The target was a STAS domain-containing protein from Spirulinales.

Target sequence: MEIKGDKYRVHYDPQTSTIDFQGSLRRMGIADYAPIEKLLENVVEQNPPLITLNLYDLKLLNSAGIRMLSKFVIRIRNQKNIRMIINGTKDSTWQDSSLKNLQRLMPPSHLELRLH

Starting binder sequence: QTPAEEEEERRYDENQFRLADITIRKNAGKSDEELLRALDENGRRVLQVGTAAGAQALVEEVAQ

The two are predicted to dock like this:
């Protein structure tokens, strides 16, 4: 499954249960996130035991994007049988802060944040 | 795009992140529905103001 925009790409690999965000989502309005949100819901509906979220190459995200990720984390928490790994970069001050706040939304035993 | 316009966008982006972050912190102990409503409301408000200065003022308001 893949969503591509002018400056961004979101791809899901079912073999590794990995969702990869690349590029810039800076100028996205709420409606622009709908295809990405549909991809994310489809992944949760497949009920994998683990979801890995790769944000290494995500340069920019906006507040609507943070809302989208928050909804996703809450959706996974409410499924109760899915663990989550988030891979980010310590070179991005915004990722460091925002990803730590996403951890507040999930029990520590079910989410691992890896900053590289 | 001019350097001033680029700086305005950068500051607006930063304040959007700050607003989302403080919204999560202020609402982390509440129900999922209350948290998501707060994120929706503050996301709508920041889009309405549309400027870096307006977004900064909104961050300061919500932080109180």
């Amino acid at each position: 499954m893949e969503i591509k925009g002018d400056k961004y790409r979101v791809h899901y690999d079912p073999q590794t249960s990995t969702i990869d965000f690349q590029g810039s989502l800076r100028r996205m309005g709420i409606a622009d996130y709908a295809p990405i949100e549909k991809l994310l819901e489809n992944v949760v509906e497949q009920n994998p035991p683990l979801i890995t979220l790769n944000l290494y190459d995500l340069k920019l995200l906006n507040s609507a994007g943070i809302r989208m990720l928050s909804k996703f984390v809450i959706r996974i928490r409410n499924q109760k049988n899915i663990r989550m790994i988030i891979n980010g970069t310590k070179d991005s001050t915004w990722q460091d802060s925002s990803l730590k706040n996403l951890q507040r939304l999930m029990p520590p035993s079910h989410l691992e944040l890896r900053l590289h | 795009q001019t350097p001033a316009e680029e700086e305005e966008e950068r500051r607006y982006d930063e304040n959007q992140f700050r607003l989302a972050d403080i919204t999560i912190r202020k609402n982390a102990g509440k129900s999922d529905e209350e948290l998501l409503r707060a994120l929706d409301e503050n996301g709508r408000r920041v889009l309405q103001v549309g400027t870096a200065a307006g977004a900064q003022a909104l961050v300061e308001e919500v932080a109180q």

All structures, and every judgment of whether an edit strengthened or weakened binding, were computed rather than measured.

## Variant 1: Gln16→Glu

With Gln16→Glu in the binder's first helix, predicted affinity rose above that of the starting design, the initial reference. Gln16 had lain against the target's Asn62 and Ser63, hydrogen-bonding to the latter. Glu kept that packing and formed hydrogen bonds to Asn62 and the Ser63 backbone. A carboxylate may suit this spot, where a target loop runs into a helix and backbone NH groups tend to be exposed. Although the binder's Glu9 lost its salt bridges to target Arg26 and Arg27, the variant became the reference.

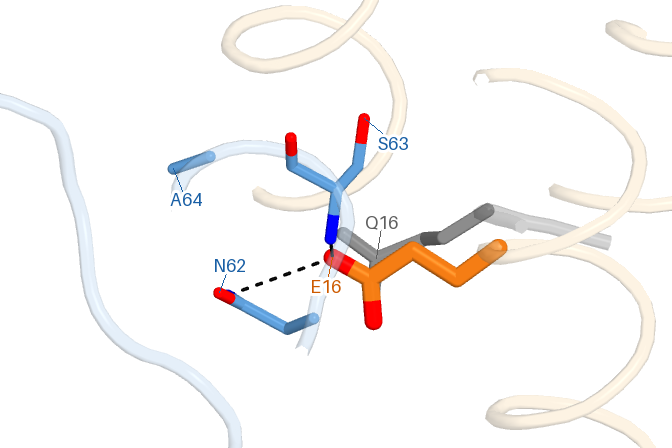
Gln16→Glu beside Asn62, Ser63 and Ala64, with the old side chain gray, the new one orange and target residues blue. Each close-up shows one of several predicted models, with close polar atoms joined by dashes; a bond that most other predictions lack is treated as absent in the text.

## Variant 2: Glu16→Arg

Glu16→Arg probably impaired binding severely. Arg still touched the target's Asn62 but gave up Glu's hydrogen bonds and its contact with Ser63. A long, positive hydrogen-bond donor was presumably a poor replacement for a compact acceptor. The binder's Glu9 recovered its salt bridges without rescuing the design, and Glu16 stayed.

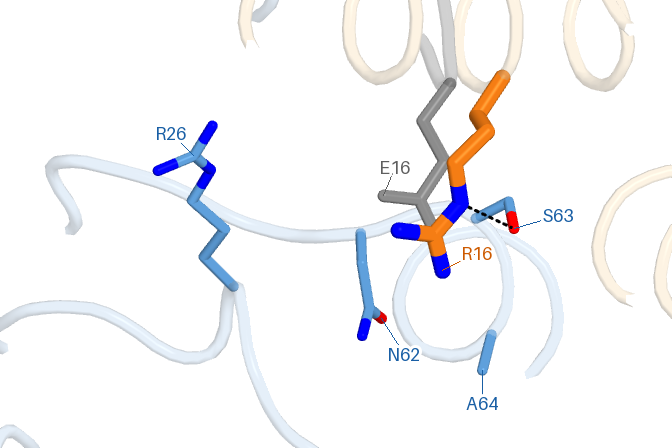
Glu16→Arg with target residues Arg26, Asn62, Ser63 and Ala64.

## Variant 3: Leu39→Tyr

Leu39→Tyr, in the second helix, counted as a loss for predicted binding. Leu had rested on the target's Arg67, whereas Tyr also reached Ile66 and Ser70 and hydrogen-bonded to the serine. Meanwhile, the binder's Asp21 came away from target Ser98. The larger ring may have gained its contacts at the expense of the fit elsewhere, and Leu39 was retained.

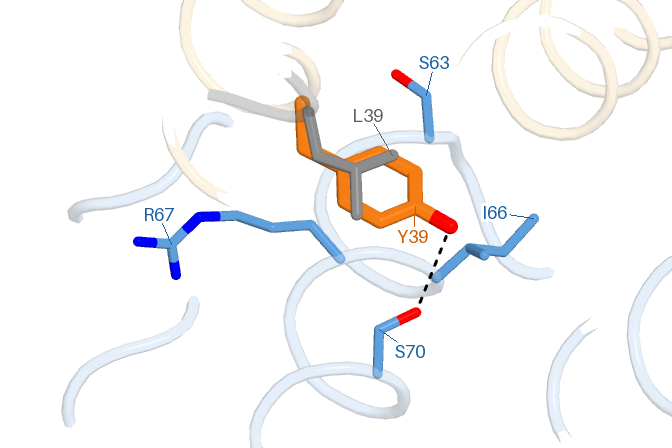
Leu39→Tyr with target residues Ser63, Ile66, Arg67 and Ser70.

## Variant 4: Val46→Ile

The binder bearing Val46→Ile was predicted to hold the target far better than the reference did. Both side chains, in the second helix, only grazed the target's Ser63, and the binder's Glu16 lost its hydrogen bond to target Asn62, so the contacts did not explain the gain. Ile is slightly larger and more at home in a helix than Val, and may have steadied the binder itself. This variant, carrying Glu16 and Ile46, became the reference.

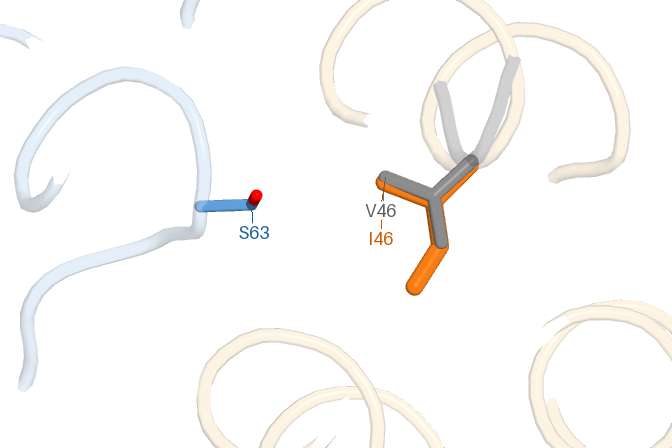
Val46→Ile near target residue Ser63.

## Variant 5: Ala20→Met

For modelled binding, Ala20→Met was strongly detrimental. Met lay against the same target residues as Ala, Ser63 and Ile66, and found no new partner. In the binder's second helix, Asp40 and Leu47 parted from target Ile30 and Arg27, respectively. The first helix seemed to approach closely here, leaving little room for more than a methyl group. Ala20 stayed.

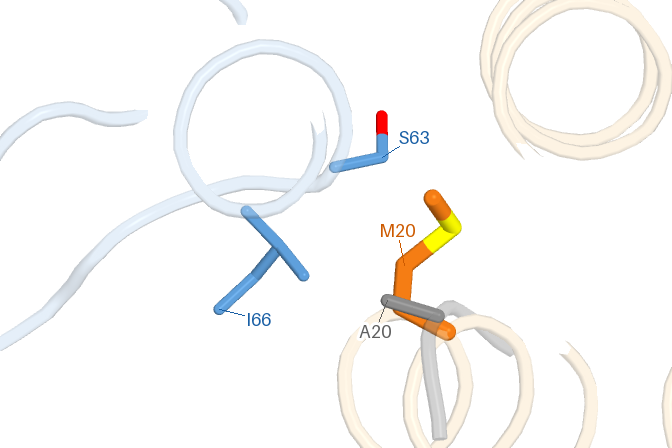
Ala20→Met against target residues Ser63 and Ile66.

## Variant 6: Asp13→Trp

In the model, Asp13→Trp greatly impaired recognition of the target. Asp13, in the first helix, had nestled against the target's Arg26 and Leu60 and formed a salt bridge with the arginine. Trp touched both, reached Trp94 and hydrogen-bonded to the Leu61 backbone, but it could not pair charges. The added surface apparently did not repay that loss, and the edit was dropped.

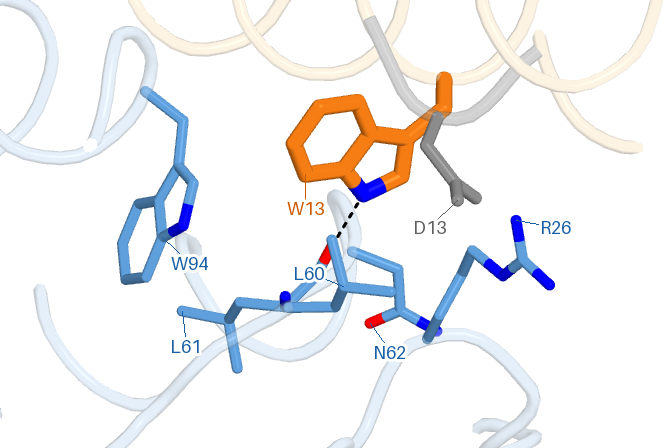
Asp13→Trp among target residues Arg26, Leu60, Leu61, Asn62 and Trp94.

## Variant 7: Glu16→Gln

With Glu16→Gln, which restored the original residue while keeping Ile46, predicted affinity fell sharply. Gln preserved the contact with the target's Asn62 and the hydrogen bond to the Ser63 backbone, but no longer packed against Ser63. Since Gln and Glu are nearly the same shape, the comparison suggested that the negative charge mattered beyond the hydrogen bond alone. The reference kept Glu16.

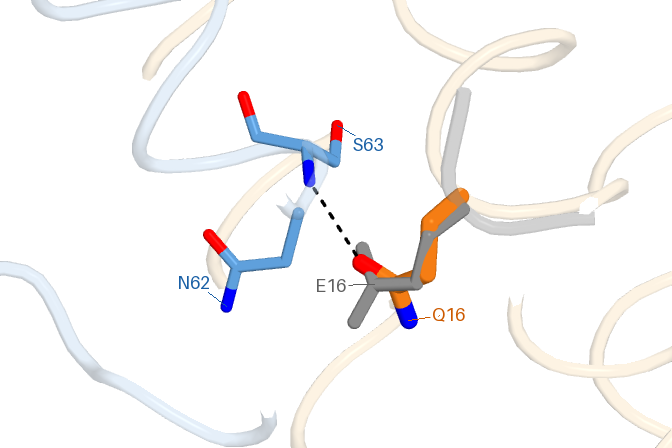
Glu16→Gln beside target residues Asn62 and Ser63.

## Variant 8: Leu35→Arg

Leu35→Arg probably weakened binding a great deal. Leu35, in the second helix, had made a hydrophobic contact with the target's Leu105. Arg lost it and placed a positive charge near the target's Arg77. Poorer packing and repulsion between like charges were both plausible causes, and Leu35 remained.

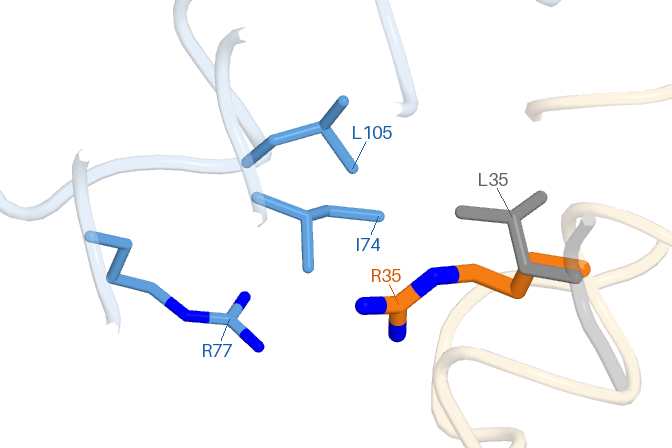
Leu35→Arg with target residues Ile74, Arg77 and Leu105.

## Variant 9: Leu36→Ala

Leu36→Ala amounted to a heavy loss for predicted binding. Leu36 had leaned on Lys71 and Ile74 in a target helix. With Ala, the binder could not be placed on the target with any confidence, so no new contacts could be read. The result suggested that the leucine's nonpolar bulk helped anchor the second helix, and it was kept.

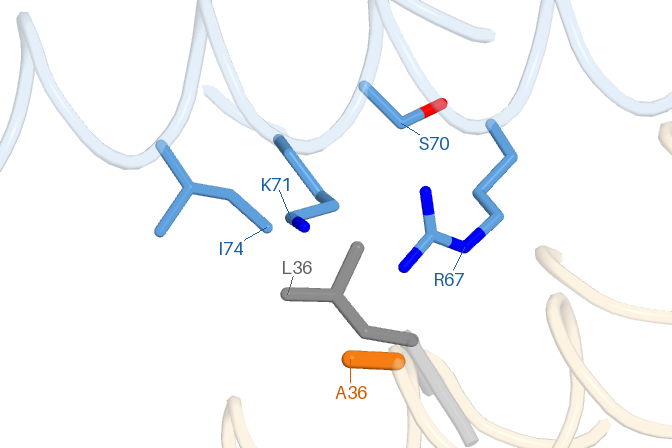
The site of Leu36→Ala, with target residues Arg67, Ser70, Lys71 and Ile74.

## Variant 10: Asp13→Glu

The binder carrying Asp13→Glu was expected to bind far less well than the reference. Glu maintained the salt bridge to the target's Arg26 and the contact with Leu60, but ceased to pack against the arginine. The binder's Ala20 also left target Ser63. Charge alone appeared insufficient here, perhaps because the extra methylene disturbed a close fit. Asp13 stayed.

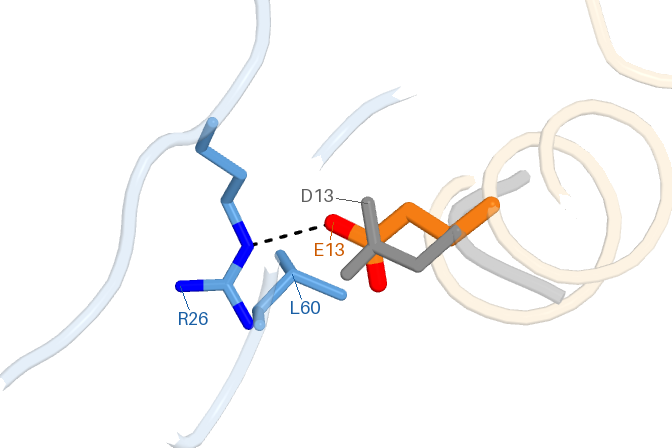
Asp13→Glu beside target residues Arg26 and Leu60.

## Variant 11: Asp21→Thr

As far as computed binding went, Asp21→Thr was very harmful. From the first helix, Asp21 had hydrogen-bonded to Ser97, Ser98 and Asn101 on a helical stretch of the target, while Thr merely brushed them. A lone hydroxyl on a short, branched side chain probably could not replace a carboxylate in this cluster of donors. The edit was not carried forward.

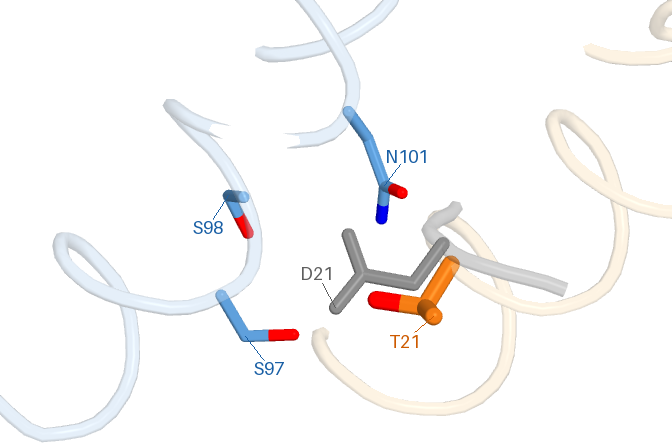
Asp21→Thr facing target residues Ser97, Ser98 and Asn101.

## Variant 12: Asp13→Asn

According to the model, Asp13→Asn badly undermined recognition. Asn, similar in size but neutral, lost the salt bridge and packing with the target's Arg26 and made only glancing contact with Leu60 and Leu61. Together with the Trp and Glu variants, this implied that the position needed both a negative charge and a short reach. The reference was unchanged.

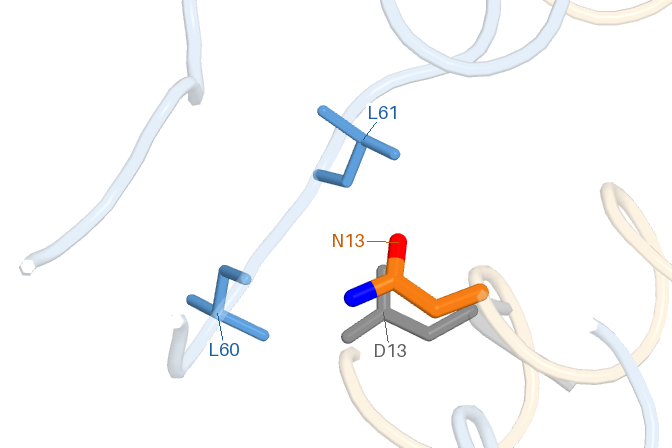
Asp13→Asn near target residues Leu60 and Leu61, with the old binder superimposed on the new pose.

## Variant 13: Asp32→Phe

With Asp32→Phe, predicted affinity dropped steeply. Asp32, early in the second helix, had touched the target's Ile74 and formed a salt bridge with Arg77. Phe traded the charge pair for broader packing across Ser70, Lys71, Ile74 and Leu105. The binder's Leu36 lost its hold on target Ile74, and its Asp21 parted from target Ser98. The ring may have crowded a surface that was already well served, and Asp32 was retained.

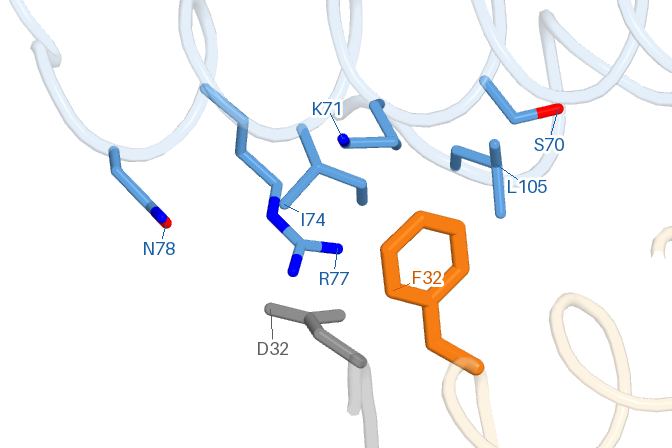
Asp32→Phe among target residues Ser70, Lys71, Ile74, Arg77, Asn78 and Leu105.

## Variant 14: Glu16→Gly

Glu16→Gly probably cost much of the binding strength. Gly scarcely reached the target's Ser63, forfeiting the hydrogen bond to its backbone and the packing on Asn62. Like Arg and Gln, it lacked the carboxylate that this site seemed to prefer, and its flexibility may also have loosened the helix. Glu16 stayed.

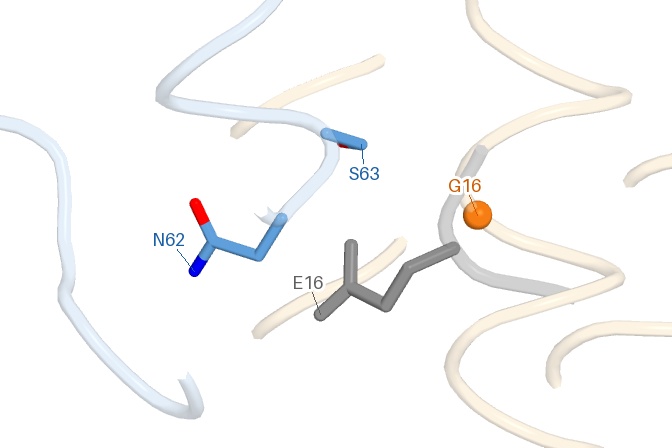
Glu16→Gly near target residues Asn62 and Ser63.

## Variant 15: Asp21→Glu

Asp21→Glu ranked as a large setback for modelled binding. Glu still hydrogen-bonded to the target's Ser97 and lay against Asn101, but the hydrogen bonds to Ser98 and Asn101 were gone. Read alongside the Thr variant, this suggested that the polar cluster needed a carboxylate held at just the distance Asp provided. Asp21 remained.

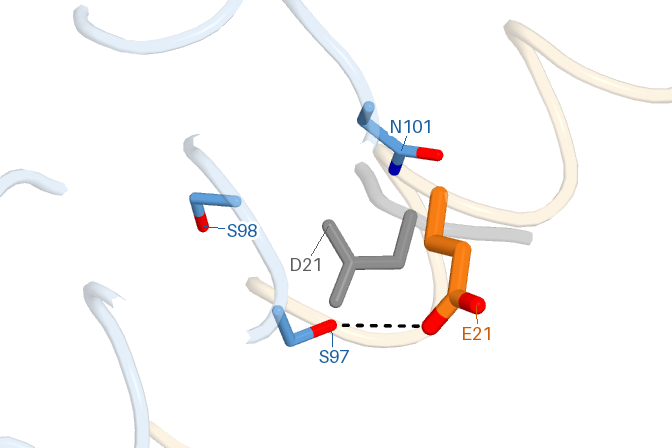
Asp21→Glu facing target residues Ser97, Ser98 and Asn101.

## Variant 16: Ile24→Val

The binder with Ile24→Val was predicted to hold the target much more weakly than the reference. Val touched the target's Asn101 just as Ile had, so the residue's own contacts offered little explanation. One helical turn away, however, the binder's Asp21 lost its hydrogen bond and packing with target Ser98. The larger Ile may have helped seat this part of the first helix, and it was kept.

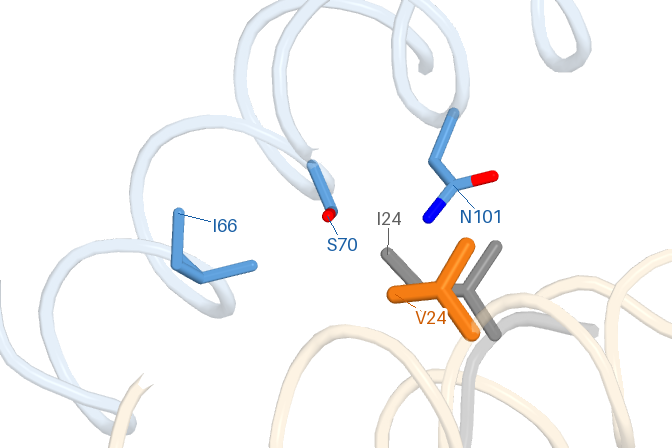
Ile24→Val with target residues Ile66, Ser70 and Asn101.

## Variant 17: Asp40→Glu

For predicted binding, Asp40→Glu was beneficial. In the reference, Asp40 of the second helix had packed only on the target's Ile30. Glu kept that contact, lay along Arg67 and formed a salt bridge with it, a pairing Asp had made in the starting design but since lost. The backbone of the binder's Leu36 also gained a hydrogen bond to the same arginine. The longer side chain presumably reached its partner more easily, and the edit was carried forward.

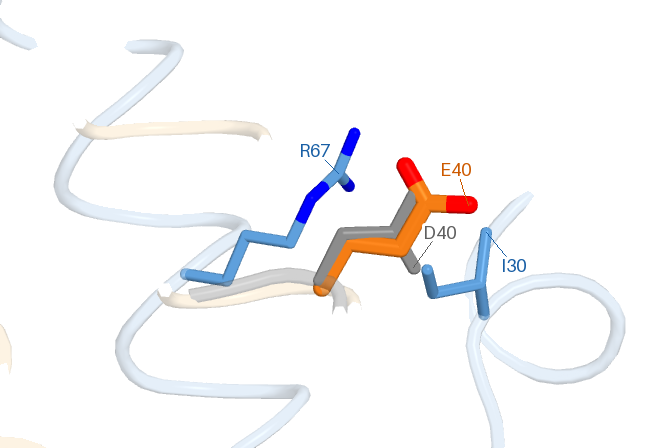
Asp40→Glu beside target residues Ile30 and Arg67.

## The resulting design

The best design combined Gln16→Glu + Val46→Ile + Asp40→Glu. It was predicted to bind far better than the starting design, with a confidently modelled interface.

Final binder sequence: QTPAEEEEERRYDENEFRLADITIRKNAGKSDEELLRALEENGRRILQVGTAAGAQALVEEVAQ

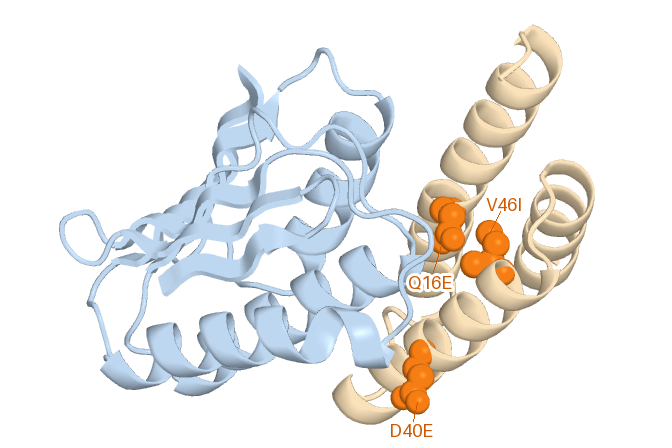
The whole final complex, with the target pale blue, the binder pale orange and the side chains that differ from the start as orange spheres.

## What the predictions favored

The predictions favored acidic binder residues whose length matched their target partners. Short Asp suited position 13 against Arg26, position 21 against Ser97, Ser98 and Asn101, and position 32 against Arg77. Longer Glu suited position 16 at Asn62 and the Ser63 backbone, and position 40 at Arg67.

Around these, the models preferred closely fitted nonpolar side chains on the binder: small Ala20 against target Ser63 and Ile66, Ile24 against Asn101, Leu36 against Lys71 and Ile74, and Leu39 against Arg67. Leu was also preferred to Arg at position 35, and Ile to Val at position 46, despite little direct contact there. The binder's Tyr12, Leu47 and Gly50 met target Arg27, and its Phe17 met Thr93 and Trp94, but these positions were not varied.

The changes to avoid, by these predictions, were removing or reversing the interface's negative charges, lengthening Asp13 or Asp21, placing a positive charge near the target's Arg77, and trimming Ile24 or Leu36. Added bulk at binder positions 13, 20, 32 and 39 was also disfavored, even where it touched more of the target.